A binder to this bacterial nuclear transport factor 2 family protein has to cover a surface of mixed chemistry. Its helices place acidic side chains beside small nonpolar ones, and the neighboring strands add a histidine and a tryptophan. The problem is to bury the nonpolar parts without leaving the carboxylates short of water or polar partners.

Target sequence: MVQSNHPHAEAIEAAQQVLDDFMTAFNARDVKAWDATFNFPSVRLASGKMVIIRPGDHKAEMFGRGPLAEWDHSAWARRAVVHAGDDKVHLDTRFTRYRADGSVIGGFDSIYVITCEGGHWGVKIRSSYAP

Starting antibody Fv: VH: EVQLVQSGRGLVRPGGSLRLSCAASGFTFSDHAMSWVRQGPGMGLEWVSTIYDIGSYTYYVDSVKGRFTISRDNSKDTLFLHMTSLRAEDTAVYYCAKVSGRIVPFNAFDSWGQGTLVTVSS VL: DIVMTQSPSTLSASVGDRVTITCRASQSVDNSLAWYQQKPGKAPKLLMYKTSTLETGVPSRFSGSGSGTEFTLTISSLQTDDFATYYCQKRYLFRYTFGPGTKVEIK

Predicted complex (target, then binder):
């Protein structure tokens, strides 16, 4: 049952589901599934750079290269709702990257903005604190 | 009240083609992902395909990739499954189903059509 | 992809019995598991989603629990209307997988 007495409970559930799907798709290295968790154009602000991401910009070749060379999987460590409306949710997030042996590569704090556009919930903005 | 009313031809030879349709009412069709789920004679349920919102994202079970195409016409609140290169193992009752909530993709099928029997035989 | 199993495959029970059906997933899953009831010749009916949330109109004798790889559907006191086949279902990577089903028969 999707009825709730909490303000914006449906939107909050949707946003949390988007982040579950995001992490599952990324860990599976499934670019098509990962793209489905975005609302394009999607903006990423990290390391002083603003990048506008469009359909087709994510490539399977990204896995196993550069910052992902030693990466095996990630997990959410925190996903706290900061603000919610009927069609937009801001979340304070942290995820941890792990190597195949389970050792930690690093933890990454971000604000994720999840929007509902044309009935589709997806990641619209990420503001991240990455090394 | 949510209603999903199915139509389509039910008998085809191996290698043939068939187009199923499912007319929706009682909800805002464009807000929801829609799916096809099939059930072979005496068999369990098998998910076939899902399409959501404006038709930008489609997913298929591996056994039908390249042969089946899911589509929707949001102006007519209608879901379609175009099946080609049909095989005996595609024989099943095909159900259209509504994905729950307005959240796409979401986790359950909360309304189902009556089913259309598709028989693939010589 | 996720492989789903159910146990038992068939269950014989009497009106009033407590019935428990188990669904196992090949990988750890979140709270996206659903349960369906199907009677012969009819479309499936959603009973439960997110593991333990009852669909509107479903009697309170139905309950669900579980996490990770193991989930259960419990009928606290079986009624004549409950003799049917029950399927679990999981979504993973935007694909859906059903368990093979558990048939609940009158003893």
């Amino acid at each position: 049952m999707v009825q709730s007495n909490h303000p914006h409970a449906e939107a909050i559930e949707a946003a949390q589901q988007v982040l579950d799907d995001f992490m599952t798709a990324f860990n599976a290295r499934d670019v098509k599934a990962w793209d489905a968790t975005f609302n394009f154009p999607s903006v990423r602000l990290a390391s002083g750079k603003m990048v506008i991401i469009r359909p087709g910009d994510h490539k399977a070749e990204m896995f196993g290269r550069g910052p992902l060379a030693e990466w095996d999987h990630s997990a959410w460590a925190r996903r706290a709702v900061v603000h919610a409306g009927d069609d937009k949710v801001h979340l304070d997030t942290r995820f941890t990257r792990y190597r195949a042996d389970g050792s930690v590569i690093g933890g990454f704090d971000s604000i994720y903005v999840i929007t509902c556009e044309g009935g589709h919930w997806g990641v619209k903005i990420r503001s991240s604190y990455a090394p | 009240e949510v209603q999903l009313v199915q139509s389509g031809r039910g008998l085809v030879r191996p290698g043939g083609s068939l187009r199923l349709s499912c007319a929706a009412s009682g909800f805002t069709f464009s807000d929801h992902a829609m799916s096809w789920v099939r059930q072979g004679p005496g068999m369990g349920l098998e998910w076939v395909s899902t399409i959501y919102d404006i038709g930008s994202y489609t997913y298929y079970v591996d056994s039908v990739k390249g042969r089946f195409t899911i589509s929707r016409d949001n102006s007519k609140d209608t879901l379609f499954l175009h099946m080609t290169s049909l095989r005996a193992e595609d024989t099943a009752v095909y159900y259209c189903a509504k994905v729950s909530g307005r959240i796409v993709p979401f986790n359950a099928f909360d309304s189902w059509g009556q089913g259309t029997l598709v028989t693939v035989s010589s | 992809d996720i492989v789903m199993t159910q146990s038992p495959s068939t269950l014989s029970a009497s009106v009033g019995d407590r019935v428990t059906i188990t669904c196992r997933a090949s990988q750890s899953v979140d709270n996206s598991l659903a349960w369906y009831q199907q009677k012969p010749g009819k479309a499936p009916k959603l009973l439960m989603y997110k593991t333990s949330t009852l669909e509107t109109g479903v009697p309170s004798r139905f309950s669900g629990s579980g996490s990770g790889t193991e989930f259960t559907l419990t009928i606290s006191s079986l009624q004549t209307d409950d003799f049917a086949t029950y399927y679990c279902q999981k979504r993973y990577l935007f694909r859906y997988t059903f368990g093979p089903g558990t048939k609940v028969e009158i003893k």

Heavy and light chain residues carry the prefixes H: and L:, target residues carry none, and numbering is sequential along each chain. All structures and binding effects described here are predicted by computation, and none is an experimental measurement. Each step mutates the parent, the best design so far.

## Step 1: Two heavy chain loops

H:Y52H and H:Y57V replace tyrosines that lie against H120, the latter also against A36, while H:R102N removes a salt bridge to E10. The predicted effect is strongly negative. No reliable binding geometry emerges, so the cost of losing aromatic surface cannot be separated from that of losing the charge.

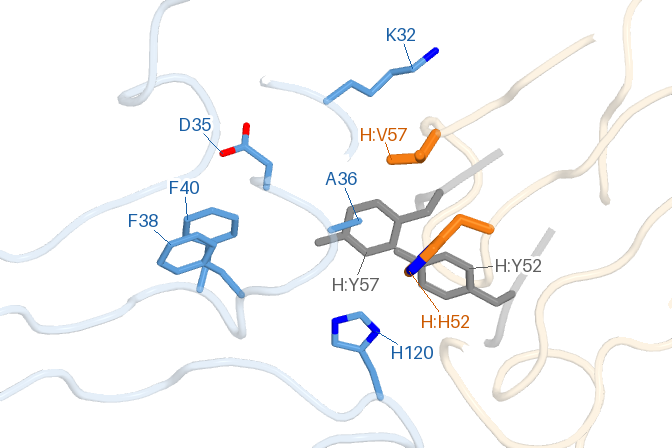
H:Y52H and H:Y57V near A36 and H120, with old side chains in gray, new ones in orange and target residues in blue. The close-ups each come from a single predicted structure, whose polar contacts are dashed; the description keeps to bonds found in a majority of the models.

## Step 2: Positions 103 and 106

H:I103F changes a residue touching E10 and W121, and H:F106L changes one with no lasting target contact. The variant outperforms by a wide margin in silico and becomes the parent. H:F103 rests on C116 and G119 and forms a main-chain hydrogen bond with the W121 backbone, while H:L106 meets E13 and Q17. A flat ring probably suits the surface left open by glycine, although either mutation could supply the gain.

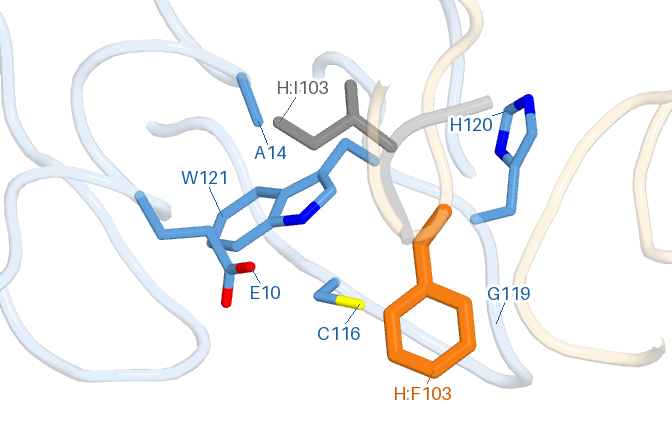
H:I103F with E10, C116, G119 and W121.

## Step 3: Three nonpolar residues

H:I54V shortens a contact with G119 and H120, H:F103L replaces the ring on C116 and G119, and H:V104K alters a contact with A14, Q17 and W121. Predicted affinity falls sharply. The binder shifts, H:V54 and H:K104 find no stable partners, and H:L103 only grazes E10 and W121, without the backbone hydrogen bond. Poorer nonpolar packing around the strands is the likely cause.

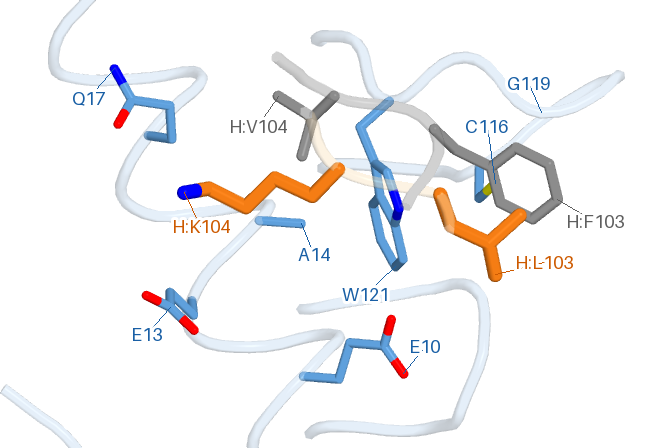
H:F103L and H:V104K with A14, Q17, C116, G119 and W121.

## Step 4: The middle of CDR-H3

H:V104R replaces the valine on A14, Q17 and W121, and H:P105G removes a proline that brushes Q17. This variant underperforms in silico. H:R104 makes no consistent contact, H:G105 only skims E13 and Q17, and H:F103 leaves C116 and G119. Despite the acids nearby, position 104 seems ill suited to a cation, and glycine may also loosen the loop.

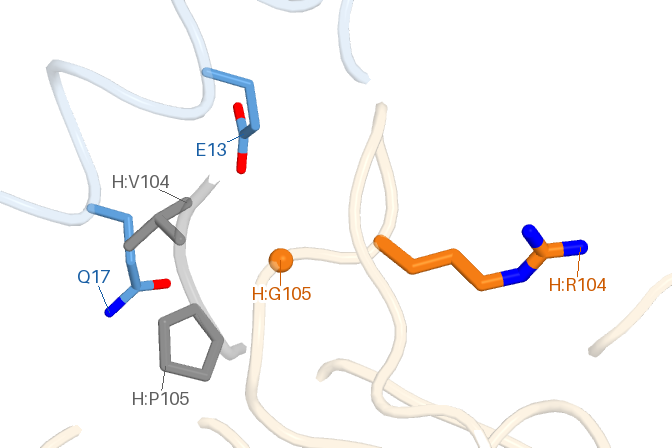
H:V104R and H:P105G near E13 and Q17, with the parent overlaid on the variant's pose.

## Step 5: Both CDR3 loops

H:L106V shortens the leucine on E13 and Q17, L:R91K changes the salt-bridge partner of D21, and L:L93Q puts an amide where leucine covers T24, A25 and A28. The predicted effect is large and negative, with no dependable model of the complex. Lysine keeps the charge but lacks arginine's forked hydrogen-bonding geometry, which is one possible cause among the three.

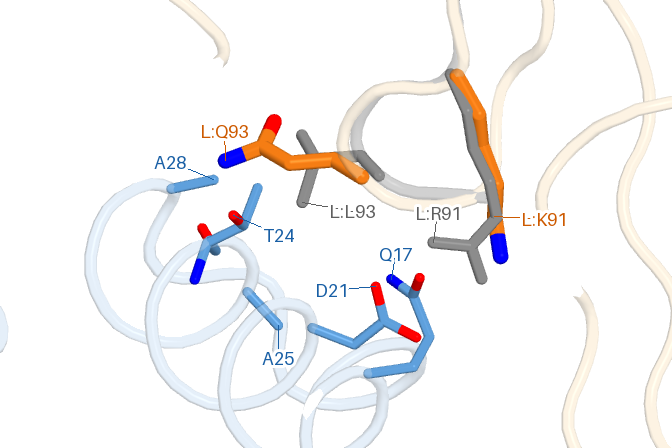
L:R91K and L:L93Q overlaid on the parent's pose, near D21, T24, A25 and A28.

## Step 6: Two glycines

H:R102G deletes the side chain paired with E10, and H:V104G deletes the one against A14, Q17 and W121. Predicted affinity drops steeply. H:G102 loses touch with the target, H:G104 hardly reaches A14, and the contacts of H:F103 with C116 and H:L106 with Q17 disappear. Added flexibility probably compounds the direct losses.

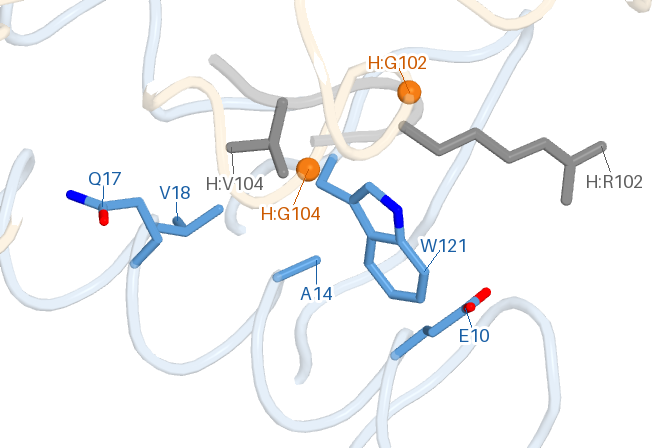
H:R102G and H:V104G with E10, A14, Q17 and W121.

## Step 7: Along CDR-L3

L:Y92F modifies the ring on T24, L:L93I reshapes the contact with T24, A25 and A28, and L:F94D replaces the ring on D21, A33 and A36. The variant underperforms badly in silico. L:F92 keeps T24 and L:I93 still packs, but L:D94 retains only A36, and the binder moves, breaking the hydrogen bond from the H:T58 backbone to K32. A carboxylate near D21 and the alanines is the likeliest culprit, since it invites both repulsion and a cost for shedding water.

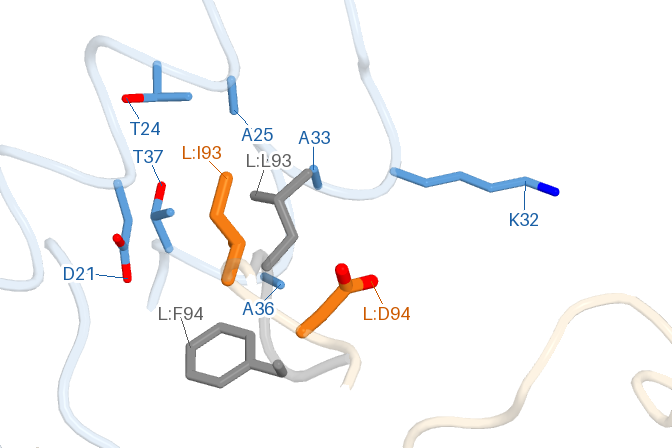
L:L93I and L:F94D near D21, T24, A33 and A36, with the parent overlaid on the variant's pose.

## Step 8: Light chain framework and loop

L:Y49H changes a framework residue with no regular target contact, and L:L93W enlarges the leucine on T24, A25 and A28. The predicted effect is strongly negative, and the binder's placement becomes uncertain. The indole may be too bulky for this helical surface, though the framework change could also disturb the loops.

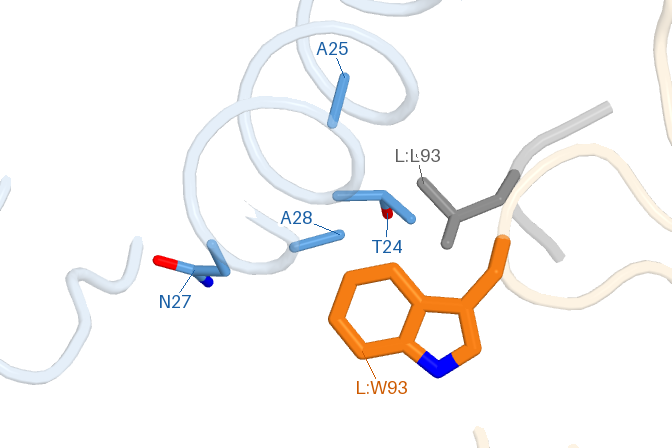
L:L93W with T24, A25, N27 and A28.

## Step 9: Position 104

H:V104Y alone replaces the valine touching A14, Q17 and W121. Predicted affinity rises substantially, and the mutation is carried forward. The tyrosine packs against Q17, V18, D21 and W121 and hydrogen bonds to D21. It appears to meet both needs of this spot, with a ring for the nonpolar surface and a hydroxyl for the acid. Lysine, arginine and glycine, each tried alongside other mutations, made no comparable contacts.

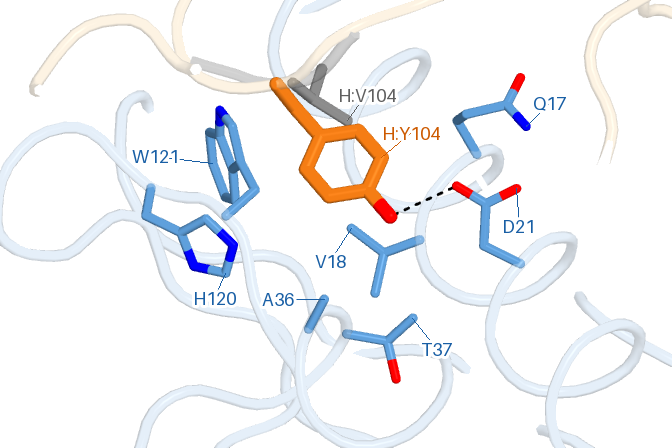
H:V104Y with Q17, V18, D21 and W121.

## Step 10: Two rings and an arginine

H:F103L replaces the ring on C116 and G119, L:R91Y removes the salt bridge to D21, and L:F94L replaces the ring on D21, A33 and A36. In silico, the variant greatly underperforms the new parent. It has no trustworthy docked structure, plausibly because leucine covers less surface than phenylalanine and tyrosine cannot offset the charge of D21.

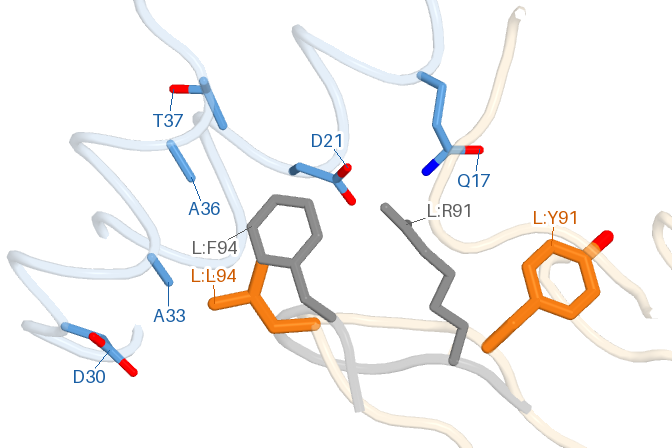
L:R91Y and L:F94L overlaid on the parent's pose, near D21, A33 and A36.

## Step 11: A proline and two leucines

H:P105T changes the proline that skims Q17, H:L106I reshapes the contact with E13 and Q17, and L:L93W again enlarges the residue on T24, A25 and A28. Predicted affinity falls a long way, and no clear binding mode remains. Tryptophan at L:93 and a beta-branched residue at H:106 have each accompanied such a loss before, but neither is tested alone.

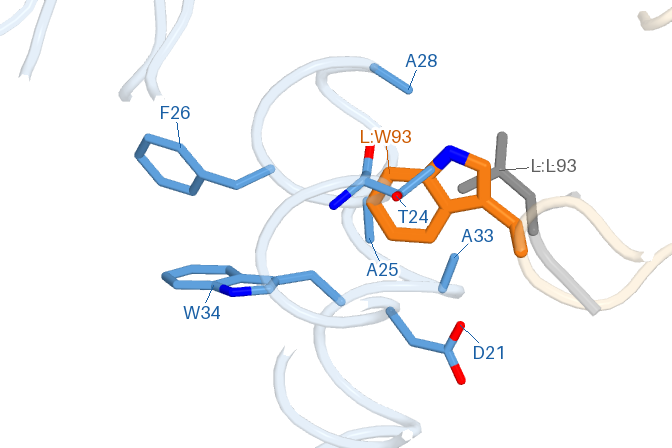
L:L93W overlaid on the parent's pose, near T24, A25, A28 and A33.

## Step 12: Positions 106 and 107

H:L106R puts a cation in place of the leucine on E13 and Q17, and H:N107L removes a hydrogen bond to Q17. The predicted effect is heavily negative. H:R106 forms no lasting contact, even with E13, and H:L107 scarcely meets Q17. H:F103 also loses its backbone bond to W121, suggesting that the original pair helps seat the whole loop.

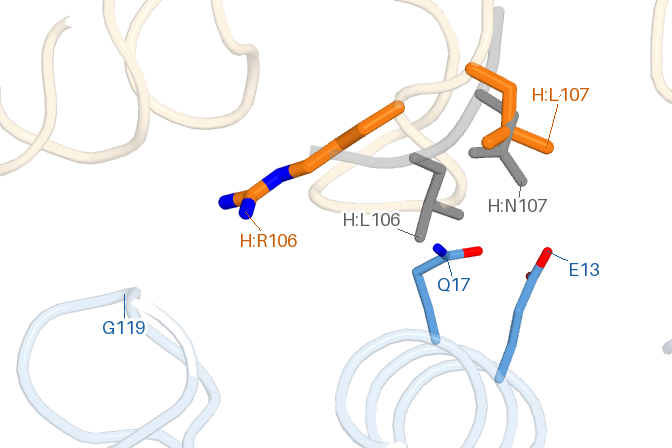
H:L106R and H:N107L with E13, Q17 and G119.

## Step 13: Positions 52, 103 and 105

H:Y52K replaces the ring against H120, H:F103M changes the residue engaging C116, G119 and W121, and H:P105H enlarges a faint contact with Q17. The variant underperforms severely in silico. H:K52 hydrogen bonds to H120 and H:H105 packs on Q17, but the binder shifts, H:M103 touches only E10, and the H:R102 salt bridge breaks. The new contacts apparently cannot repay the displacement of CDR-H3.

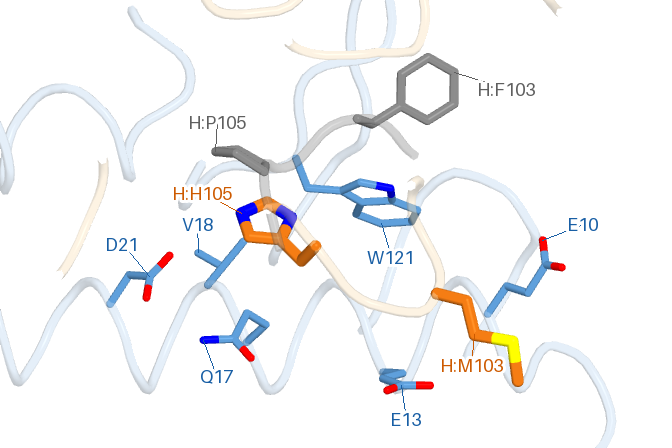
H:F103M and H:P105H near E10, Q17 and W121, with the parent overlaid on the variant's pose.

## Step 14: Along CDR-H2

H:Y52F removes the hydroxyl from the ring on H120, H:G55N changes a residue without stable target contact, and H:Y59F modifies a ring that grazes A36. The predicted effect is positive, and all three mutations enter the parent. H:F52 now touches A36 as well as H120, and H:F59 lies against K32 and A33, while H:N55 remains unengaged. H:Y57 and H:Y104 also gain contact with H120. Rings without hydroxyls may settle more easily here, though no single mutation can be credited.

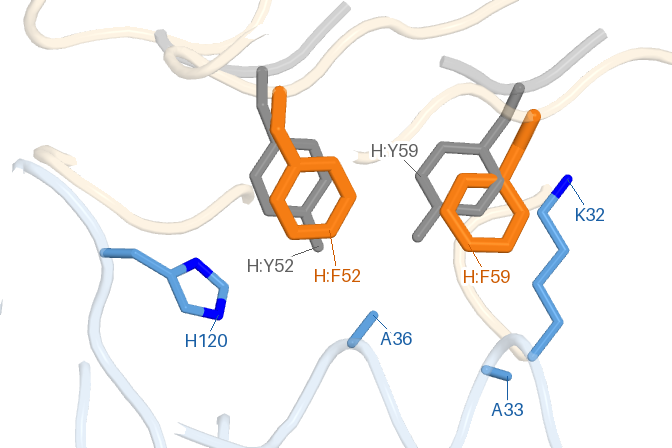
H:Y52F and H:Y59F with K32, A33, A36 and H120.

## Step 15: Positions 91, 92 and 94

L:R91H replaces the arginine on Q17 and D21, L:Y92V shrinks the contact with T24, and L:F94D replaces the ring on D21, A33, A36 and T37. Predicted affinity falls drastically, and the complex cannot be modeled with confidence. Histidine is mostly neutral, so D21 would probably lose a countercharge while gaining an acidic neighbor.

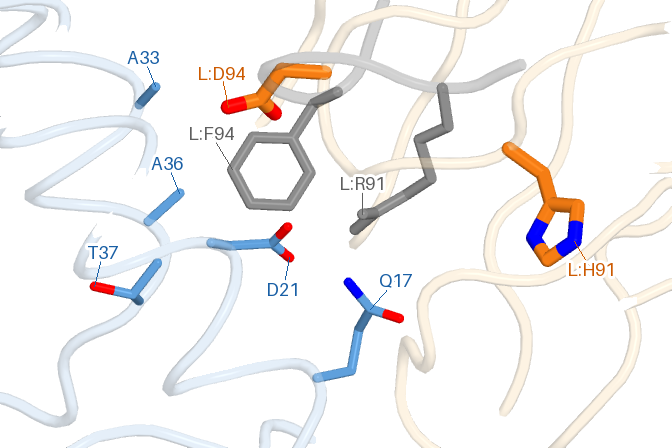
L:R91H and L:F94D overlaid on the parent's pose, near Q17, D21, A33 and A36.

## Step 16: Position 93

L:L93A trims the leucine that now lies on T24, A25 and A33. Predicted affinity is essentially unchanged, and the parent is retained. The alanine touches these residues only lightly, while L:Y92 gains contact with A28. The leucine's packing therefore seems dispensable, and the earlier losses involving L:93 may reflect ill-fitting replacements or the accompanying mutations.

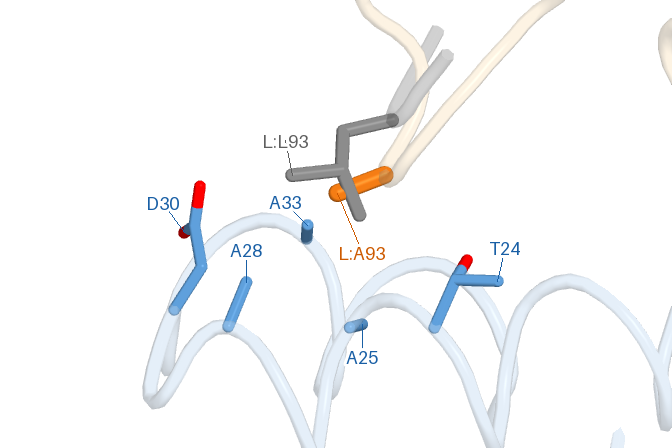
L:L93A with T24, A25, A28 and A33.

## What the target asks of a binder

The best design comes from step 14 and far outperforms the starting Fv in silico, with a confidently modeled interface. It carries H:Y52F, H:G55N, H:Y59F, H:I103F, H:V104Y and H:F106L, and its light chain is unchanged.

Final sequences: VH: EVQLVQSGRGLVRPGGSLRLSCAASGFTFSDHAMSWVRQGPGMGLEWVSTIFDINSYTFYVDSVKGRFTISRDNSKDTLFLHMTSLRAEDTAVYYCAKVSGRFYPLNAFDSWGQGTLVTVSS VL: DIVMTQSPSTLSASVGDRVTITCRASQSVDNSLAWYQQKPGKAPKLLMYKTSTLETGVPSRFSGSGSGTEFTLTISSLQTDDFATYYCQKRYLFRYTFGPGTKVEIK

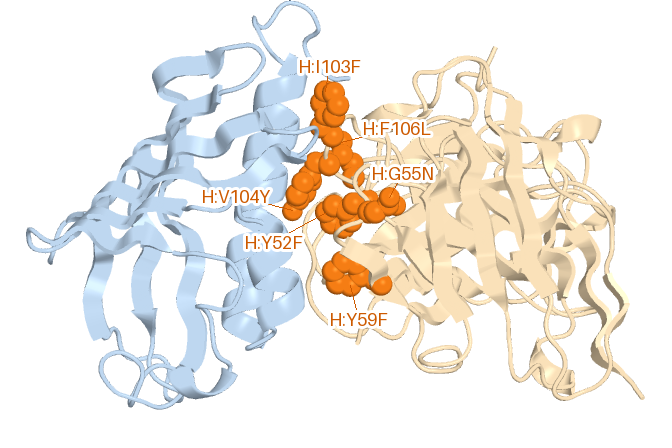
The whole final complex, with the target in pale blue, the binder in pale orange and side chains that differ from the start as orange spheres.

The predictions favor an aromatic center in CDR-H3. Tyrosine at H:104, the only gain traced to a single mutation, packs on V18 and W121 while hydrogen bonding to D21. Phenylalanine at H:103 covers C116 and G119 and pairs its backbone with W121. Beside them, H:L106 and H:N107 are the preferred partners for Q17.

Around this center, the models favor rings at H:52, H:57, H:59 and L:94, spread over H120 and the patch around A33 and A36. They also retain salt bridges from H:R102 to E10, L:R91 to D21 and L:K50 to E13, although none is tested in isolation. L:93 accepts either leucine or alanine.

The changes to avoid, judged from variants with several mutations, are cations at H:104 or H:106, glycines in the middle of CDR-H3, aliphatic residues at H:103, tryptophan at L:93 and aspartate at L:94. Acidic as this surface is, the predictions favor well-fitted rings and the existing ion pairs over added positive charge.